Designing a minibinder against RecO

The target is the DNA recombination and repair protein RecO from Bacilli, possibly a single domain of it.

Target sequence: MADASIQDRQPDPALFAFLEQTLQLIDRGLDYEILTNIFEMQILSRFGVSLNIHECCVCHRVGLPFDFSFRLGGVLCPDHYDRDERRAHWDPNALYLLDRFQAVKFSELETISIHDEMKKELRKCLDQLYDEYVGIHLKAKKFIDSLGSWGEILKD

Starting binder: DDDDDDEIFRRLQRLFNKVKERLRESANSDFAEKLEEYIEFVFKNKSPKAAIFVLRLLAIFLAAQ

In silico complex, binder last:
Amino acid sequence: MADASIQDRQPDPALFAFLEQTLQLIDRGLDYEILTNIFEMQILSRFGVSLNIHECCVCHRVGLPFDFSFRLGGVLCPDHYDRDERRAHWDPNALYLLDRFQAVKFSELETISIHDEMKKELRKCLDQLYDEYVGIHLKAKKFIDSLGSWGEILKD
Amino acid sequence: DDDDDDEIFRRLQRLFNKVKERLRESANSDFAEKLEEYIEFVFKNKSPKAAIFVLRLLAIFLAAQ
Repeated sequence: MADASIQDRQPDPALFAFLEQTLQLIDRGLDYEILTNIFEMQILSRFGVSLNIHECCVCHRVGLPFDFSFRLGGVLCPDHYDRDERRAHWDPNALYLLDRFQAVKFSELETISIHDEMKKELRKCLDQLYDEYVGIHLKAKKFIDSLGSWGEILKD
Repeated sequence: DDDDDDEIFRRLQRLFNKVKERLRESANSDFAEKLEEYIEFVFKNKSPKAAIFVLRLLAIFLAAQ
């Protein structure tokens, strides 16, 4: 497994700038839940995760109500849902938003408003993505999971 | 009751301290110092829920280094 303790810990200026932008938007009063979702989607490549959730992984059509397939590592349109009987059964609107989040520029965020039920779905989708594709290779997975458990406690 | 609120506060403080230690271990002194100051600001000025999300962002950032 990778050892990240010593020679790999040089700051990445672009990643630092992205974090600073995200924190500045939170300080301006933008929705910190959505900003966190966007950060989580856009930083996936730093963990070696590259997902194409824009088009069906079987037929390459776009703009359809997709579901996610962990086994295939992509999305399936209704004509191909049967290609994975264990597909995630996510809300297609959440997948649409996650696709938008992969490419969104921070200048666009001030026009996005998402209601609480969709925020819950997005949180679920991202937790599952990180559990499946990221968490077993990171020291921080246990810490991130601990934050999720803590957030549930605070809701009550 | 008040005992539950005190436990929530202590758990938040432990999480903040863990993130501070990771920043010090990641080793860029000027950047780490800026983020430590920001963590203190967040702890003093933001709701517990907002603070958890800021901590999540910082934890993910540190893991991606």

Every structure and binding outcome here is computed from models, not measured.

Round 1 puts leucine in place of the binder's Arg22, which grazes target Ala140; glutamate in place of Lys46, salt-bridged to target Asp27; and arginine in place of Leu62, which has no lasting contact. How does the complex respond?

Prediction: Computed binding goes down sharply, and no reliable pose emerges. Repulsion between Glu46 and target Asp27 may contribute. The starting design remains the incumbent, the best so far.

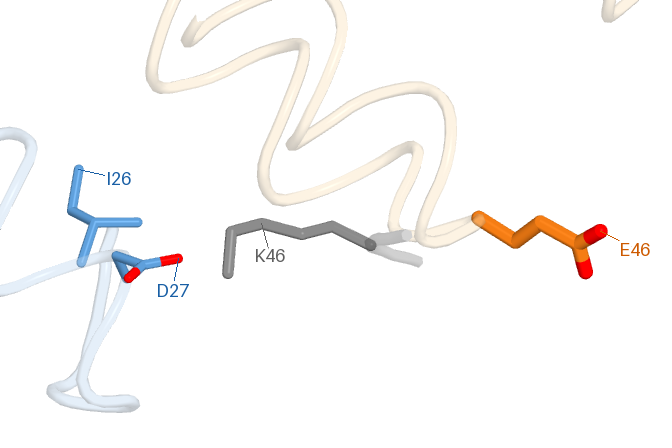
Glutamate in place of Lys46 near target Ile26 and Asp27, with the old side chain gray, the new one orange and target residues blue. Here and below, any dashes link polar atoms that lie close in one sampled model; the discussion ignores those that don't recur across predictions.

Round 2 tries phenylalanine in place of Leu12, which touches target Trp150; asparagine in place of Leu57, against target Thr22, Thr36 and Phe39; and arginine in place of Phe61, against target Leu15, Phe16 and Leu19. What follows?

Prediction: The set is predicted to be severely damaging and is dropped. The model finds no dependable arrangement, plausibly because polar groups now face a greasy surface.

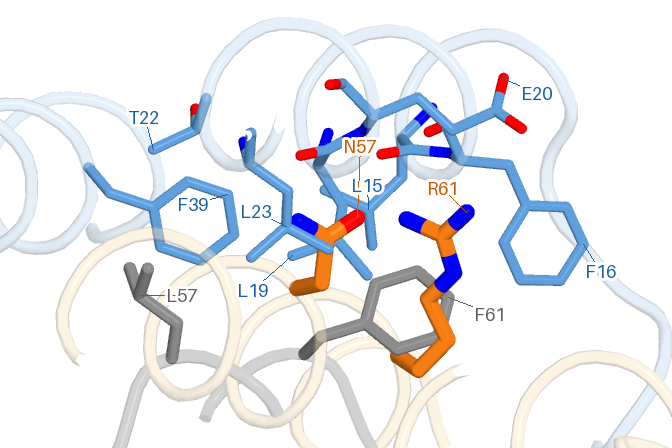
Arginine in place of Phe61 and asparagine in place of Leu57, overlaid on the earlier pose near target Phe16, Leu19 and Phe39.

What happens in round 3, with alanine in place of Val19, leucine in place of Phe31 and methionine in place of Leu62? Val19 touches target Phe143, Phe31 touches target Phe16, and Leu62 makes no regular contact.

Prediction: The modelled interaction gets weaker, so the incumbent stays. Leu31 still reaches target Phe16, but Ala19 loses its partner and binder Leu58 leaves target Leu19, suggesting thinner hydrophobic packing.

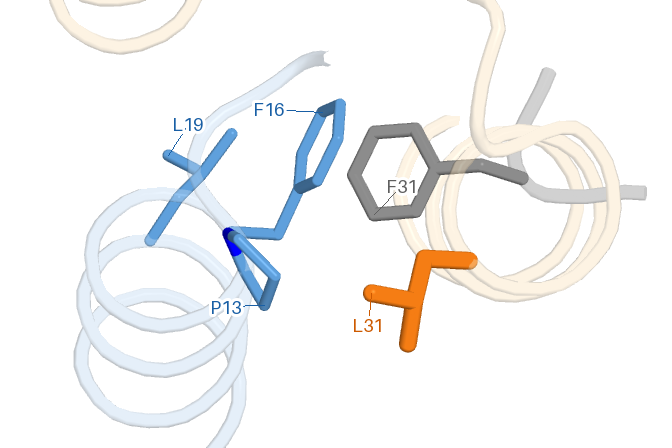
Leucine in place of Phe31 beside target Pro13, Phe16 and Leu19.

Round 4 brings isoleucine in place of Arg22, near target Ala140, and lysine in place of both Leu35 and Tyr38. Leu35 rests on target Leu19, while Tyr38 covers target Leu23 and hydrogen-bonds to Asp27. Which way does computed binding move?

Prediction: It goes down, and the substitutions are discarded. Lys35 meets target Phe16 and Lys38 pairs with target Glu20, which apparently cannot repay the lost cover over the target's leucines.

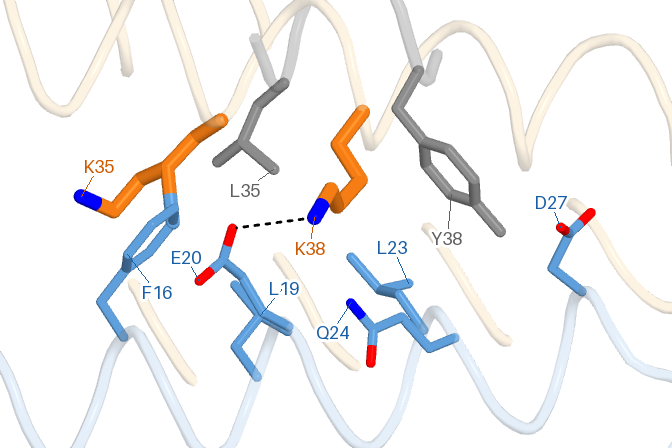
Lysine in place of Tyr38 and Leu35, near target Leu19, Glu20, Leu23 and Asp27.

Round 5 alters the binder's third helix: histidine in place of Phe53, against target Tyr32, Glu33 and Thr36; isoleucine in place of Leu57, against target Thr22, Thr36 and Phe39; and glutamate in place of Ala59, against target Phe143. How does it fare?

Prediction: The trio is predicted to stabilize the complex and becomes the incumbent. The pose shifts. His53 keeps the same neighbours, Ile57 retains target Thr36 and Phe39, and Glu59 hydrogen-bonds to the backbone of target Lys139 and Ala140. Backbone amides at a helix's start often welcome a carboxylate, though the credit cannot be divided.

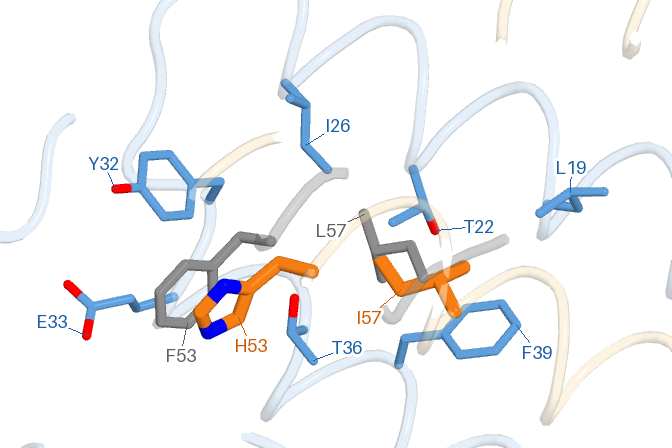
Isoleucine in place of Leu57 and histidine in place of Phe53, near target Tyr32, Glu33, Thr36 and Phe39.

Round 6 tests tyrosine in place of Asp4, which touches target Trp150, and leucine in place of Lys49, which touches target Tyr32 and Leu154 and pairs with Glu33. What is the effect?

Prediction: The pair is predicted to be neutral and is not kept. Tyr4 stays on target Trp150, and Leu49 preserves the nonpolar contacts, so the lost salt bridge seems dispensable.

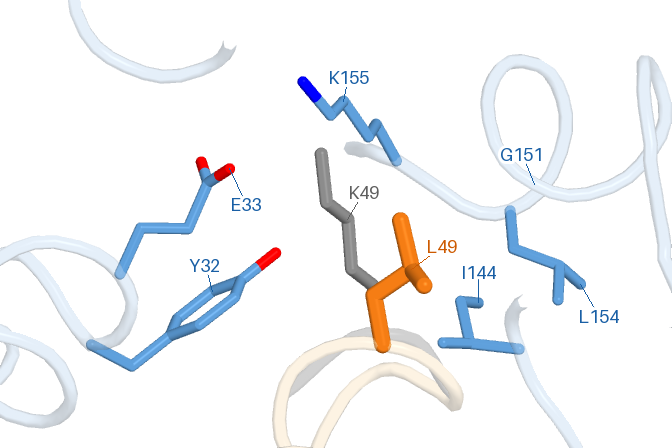
Leucine in place of Lys49 among target Tyr32, Glu33, Leu154 and Lys155.

What comes of round 7, with phenylalanine in place of Leu35, methionine in place of Tyr38 and serine in place of Phe61? The old residues contact, respectively, target Leu19; Leu23 and Asp27; and Leu15, Phe16 and Leu19.

Prediction: This is predicted to destabilize the complex, and the incumbent stands. Phe35 spreads across more of the target, but Met38 lacks the hydrogen bond to target Asp27, and Ser61 only skims a hydrophobic patch it probably leaves underfilled.

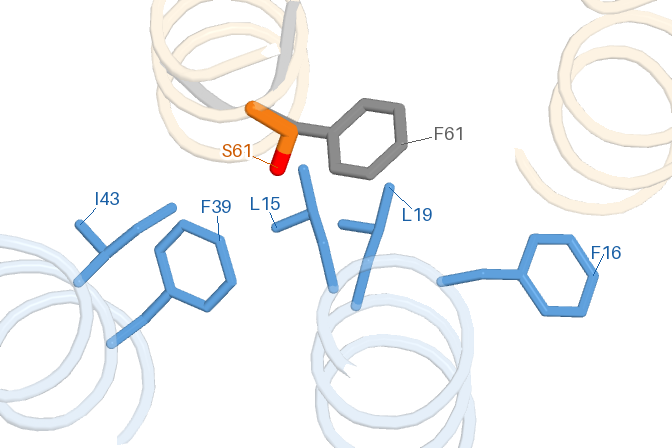
Serine in place of Phe61 facing target Leu15, Phe16, Leu19 and Phe39.

Round 8 uses tyrosine in place of Leu55, which brushes target Ala140; phenylalanine in place of Ile60, nestled among target Phe39, Glu40, Ile43, Phe47 and Leu138; and valine in place of Phe61, on target Leu15, Phe16 and Leu19. How do these side chains fit?

Prediction: They are predicted to be strongly deleterious and are rejected. Phe60 adds target Tyr130 and Val61 adds target Phe39, so the contacts offer no clear explanation.

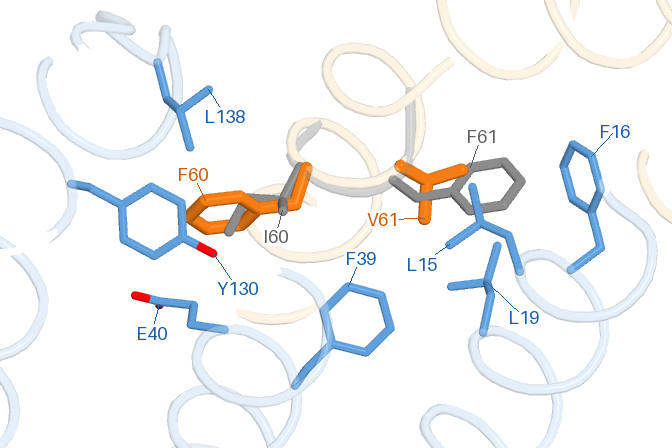
Phenylalanine in place of Ile60 and valine in place of Phe61, near target Leu19, Phe39, Tyr130 and Leu138.

Round 9 places glutamate in place of both Arg11 and Leu15 on the binder's first helix. Both touch target Phe143; Arg11 also hydrogen-bonds to target Ser146, and Leu15 meets target Lys139 and Ala140. What does the added negative charge do?

Prediction: Computed binding goes up, giving a new incumbent. Both glutamates still touch target Phe143, while Glu11 pairs with target Lys142 and Glu15 lies against target Lys139. Acids likely complement this lysine-rich stretch.

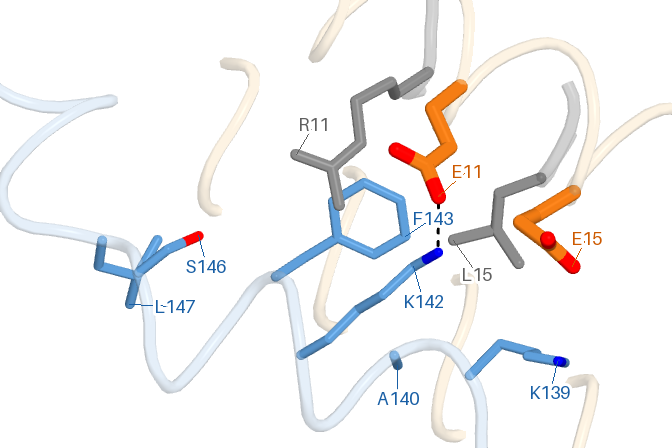
Glutamate in place of Leu15 and Arg11, beside target Lys139, Lys142 and Phe143.

Round 10 offers lysine in place of Leu58, on target Leu19; isoleucine in place of Phe61, on target Leu15, Phe16 and Leu19; and arginine in place of Ala63, on target Phe47 and Ile136. What results?

Prediction: The modelled interaction gets far weaker, with no trustworthy pose, and nothing is kept. Long, charged side chains probably suit these nonpolar sites poorly.

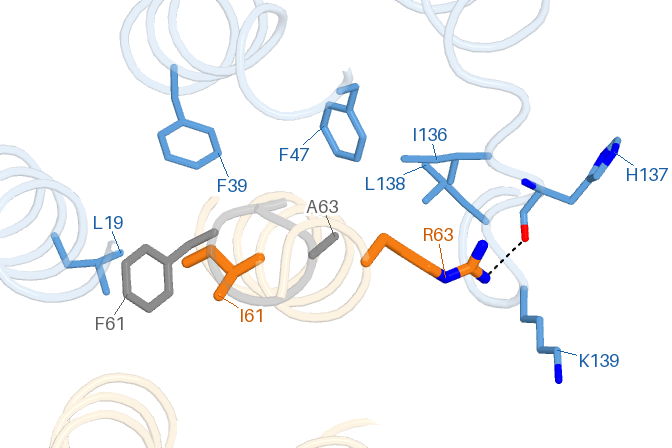
Isoleucine in place of Phe61 and arginine in place of Ala63, near target Leu19, Phe47 and Ile136.

Round 11 has glutamate in place of Phe31, on target Phe16; serine in place of Ala50, on target Tyr32; and methionine in place of Ala51, which has no stable partner. Where does this lead?

Prediction: The combination is predicted to be advantageous and is carried forward. The substituted positions keep the same partners and some contacts elsewhere vanish, leaving the gain unexplained.

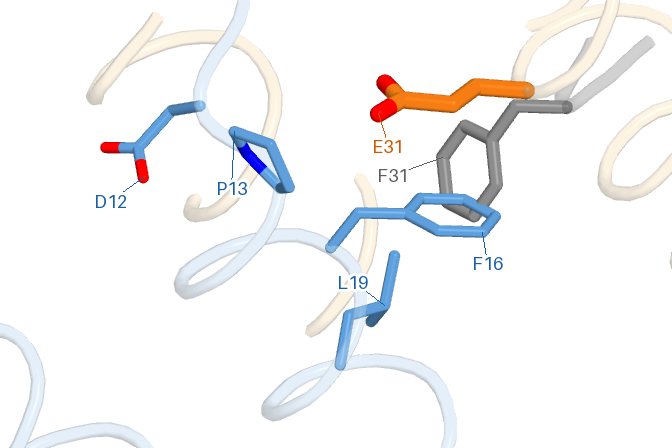
Glutamate in place of Phe31 near target Asp12, Pro13 and Phe16.

Round 12 introduces tyrosine in place of Glu15, against target Lys139 and Phe143; threonine in place of His53, against target Tyr32, Glu33 and Thr36; and leucine in place of Gln65, which grazes target Leu15. How does the model respond?

Prediction: Computed binding goes down steeply, so the incumbent holds. Leu65 reaches target Phe16, but Tyr15 loses target Phe143 and Thr53 retains only target Tyr32. The shorter threonine and the missing negative charge may both matter.

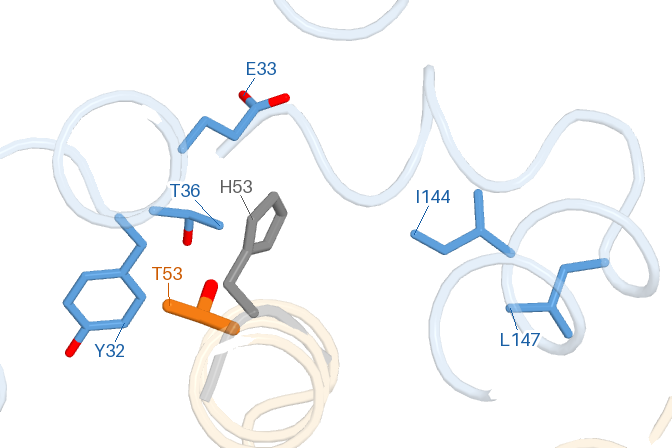
Threonine in place of His53 near target Tyr32, Glu33 and Thr36.

What about round 13, with phenylalanine in place of Glu31, on target Phe16, and leucine in place of Ile52, on target Phe143 and Ile144?

Prediction: The pair is predicted to be deleterious and is set aside. Existing contacts persist and Phe31 adds target Pro11, so the cause is unclear, although the result agrees with round 11 in favoring glutamate at 31.

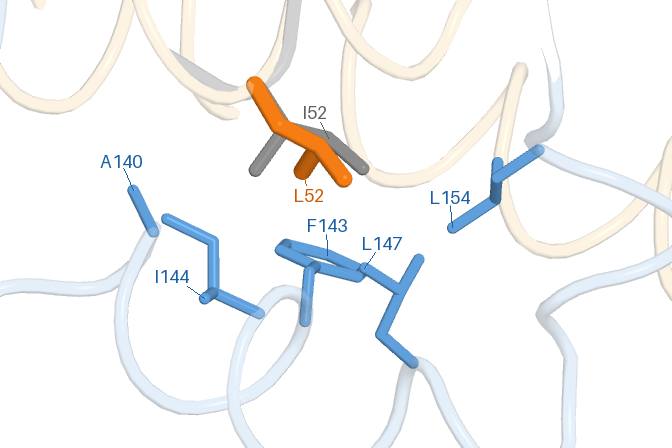
Leucine in place of Ile52 beside target Phe143, Ile144 and Leu147.

Round 14 sets glutamate in place of Ile8, which touches target Phe143, and arginine in place of Glu31, which touches target Phe16. What do these charges bring?

Prediction: The modelled interaction gets weaker, and neither is adopted. Glu8 hydrogen-bonds to target Trp150 and Arg31 to the backbone of target Pro13, but binder Tyr38 loses its hold on target Leu23 and Asp27. An acid may also sit poorly in the aromatic surroundings of position 8.

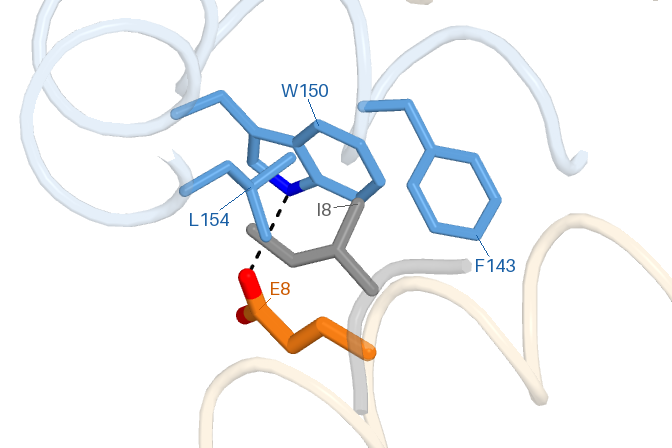
Glutamate in place of Ile8 near target Phe143, Trp150 and Leu154.

Round 15 combines threonine in place of Leu35, on target Phe16 and Leu19; histidine in place of Ser47, a loop residue without regular contacts; and tyrosine in place of His53, on target Tyr32, Glu33 and Thr36. What is the outcome?

Prediction: The set is predicted to be damaging, leaving the incumbent unchanged. Tyr53 extends to target Ile144 and Leu147, but Thr35 hardly reaches its partners, and the binder's polar bonds to target Asp27 disappear. Those losses may outweigh the extra reach.

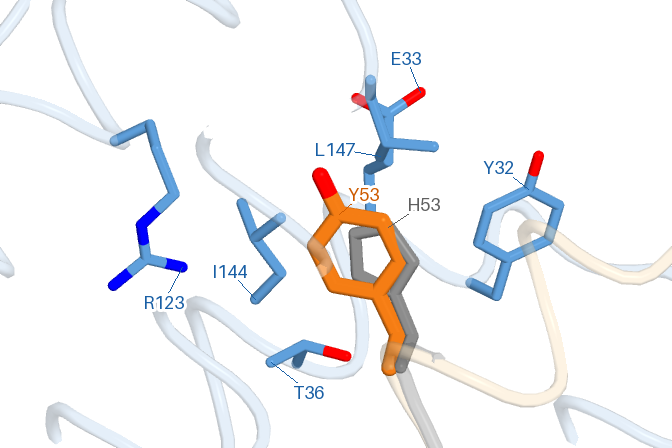
Tyrosine in place of His53 among target Tyr32, Glu33, Thr36, Ile144 and Leu147.

Round 16 takes phenylalanine in place of Tyr38, hydrogen-bonded to target Asp27; methionine in place of Phe41, which brushes that aspartate; and leucine in place of Glu59, bonded to the backbone of target Lys139 and Ala140. How does this compare?

Prediction: The substitutions are predicted to be tolerated, without displacing the incumbent. Phe38 stays on target Leu23, Met41 meets target Asp27, and Leu59 finds target Ile144. New packing perhaps offsets the lost hydrogen bonds.

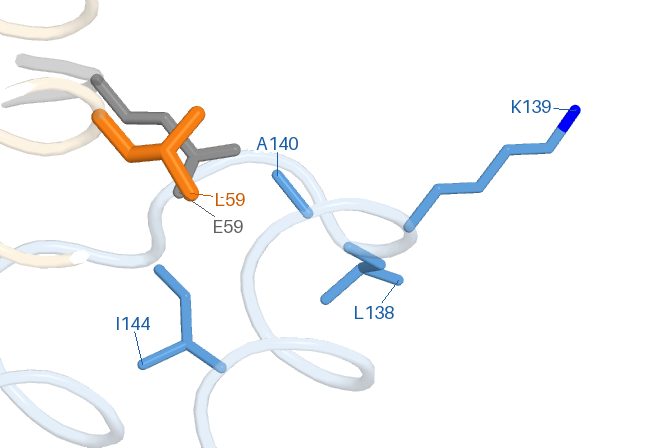
Leucine in place of Glu59 near target Leu138, Lys139, Ala140 and Ile144.

Round 17 puts arginine in place of Asp5, which has no lasting contact; glutamine in place of Ser50, on target Tyr32; and leucine in place of Arg56, which pairs with target Glu40 and Asp127 but lies close to target Arg123. What happens?

Prediction: The trio is predicted to be beneficial and becomes the incumbent. Arg5 touches target Ile153 and pairs with Asp156, Gln50 keeps target Tyr32, and Leu56 settles against target Thr36, Leu138, Ala140 and Lys141. Relief from repulsion by target Arg123 may help compensate for the surrendered salt bridges.

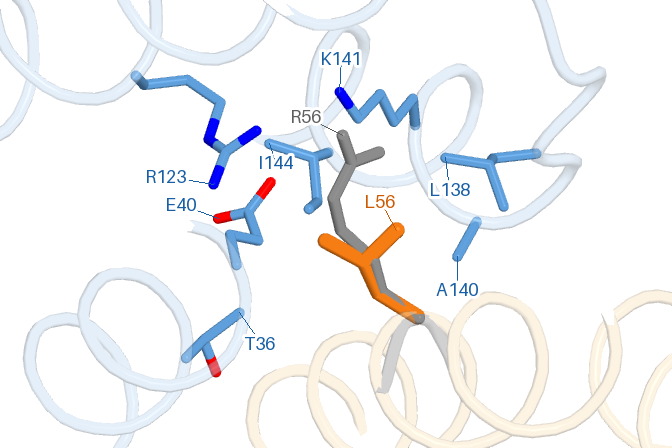
Leucine in place of Arg56 among target Thr36, Glu40, Arg123, Leu138 and Ala140.

The best design overall carries the substitutions from rounds 5, 9, 11 and 17. Its computed binding is far better than the starting binder's, and its interface is modelled with confidence.

Final binder: DDDDRDEIFRELQREFNKVKERLRESANSDEAEKLEEYIEFVFKNKSPKQMIHVLLILEIFLAAQ

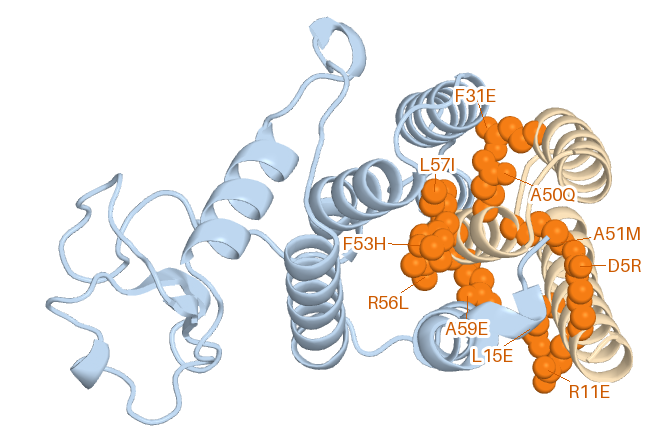
The whole final complex, with the target pale blue, the binder pale orange and side chains that differ from the start as orange spheres.

No substitution was tested alone, so the lessons are inferences. The predictions favor a largely hydrophobic third helix: binder Ile52 against target Phe143, Ile144 and Leu147, Leu56 by target Leu138, Ile57 and Ile60 around target Phe39, and Leu58 and Phe61 on target Leu19. Every variant that replaces Phe61 fares worse in the models. Histidine suits binder position 53, beside target Tyr32 and Glu33. On the flanks, the predictions favor binder Leu35 over target Phe16 and Leu19, an aromatic ring at 38 over target Leu23, and nonpolar Ile8 by target Trp150.

Around this core, they favor acids at binder positions 11, 15 and 59 near the target's Lys139 to Phe143 stretch, glutamate at 31, and positive charges at 5 and 46 facing target Asp156 and Asp27. They argue against charged or small polar residues at binder positions 35, 57, 58 and 61, and against a long, charged residue at 63. Extra contacts and salt bridges do not by themselves raise computed binding.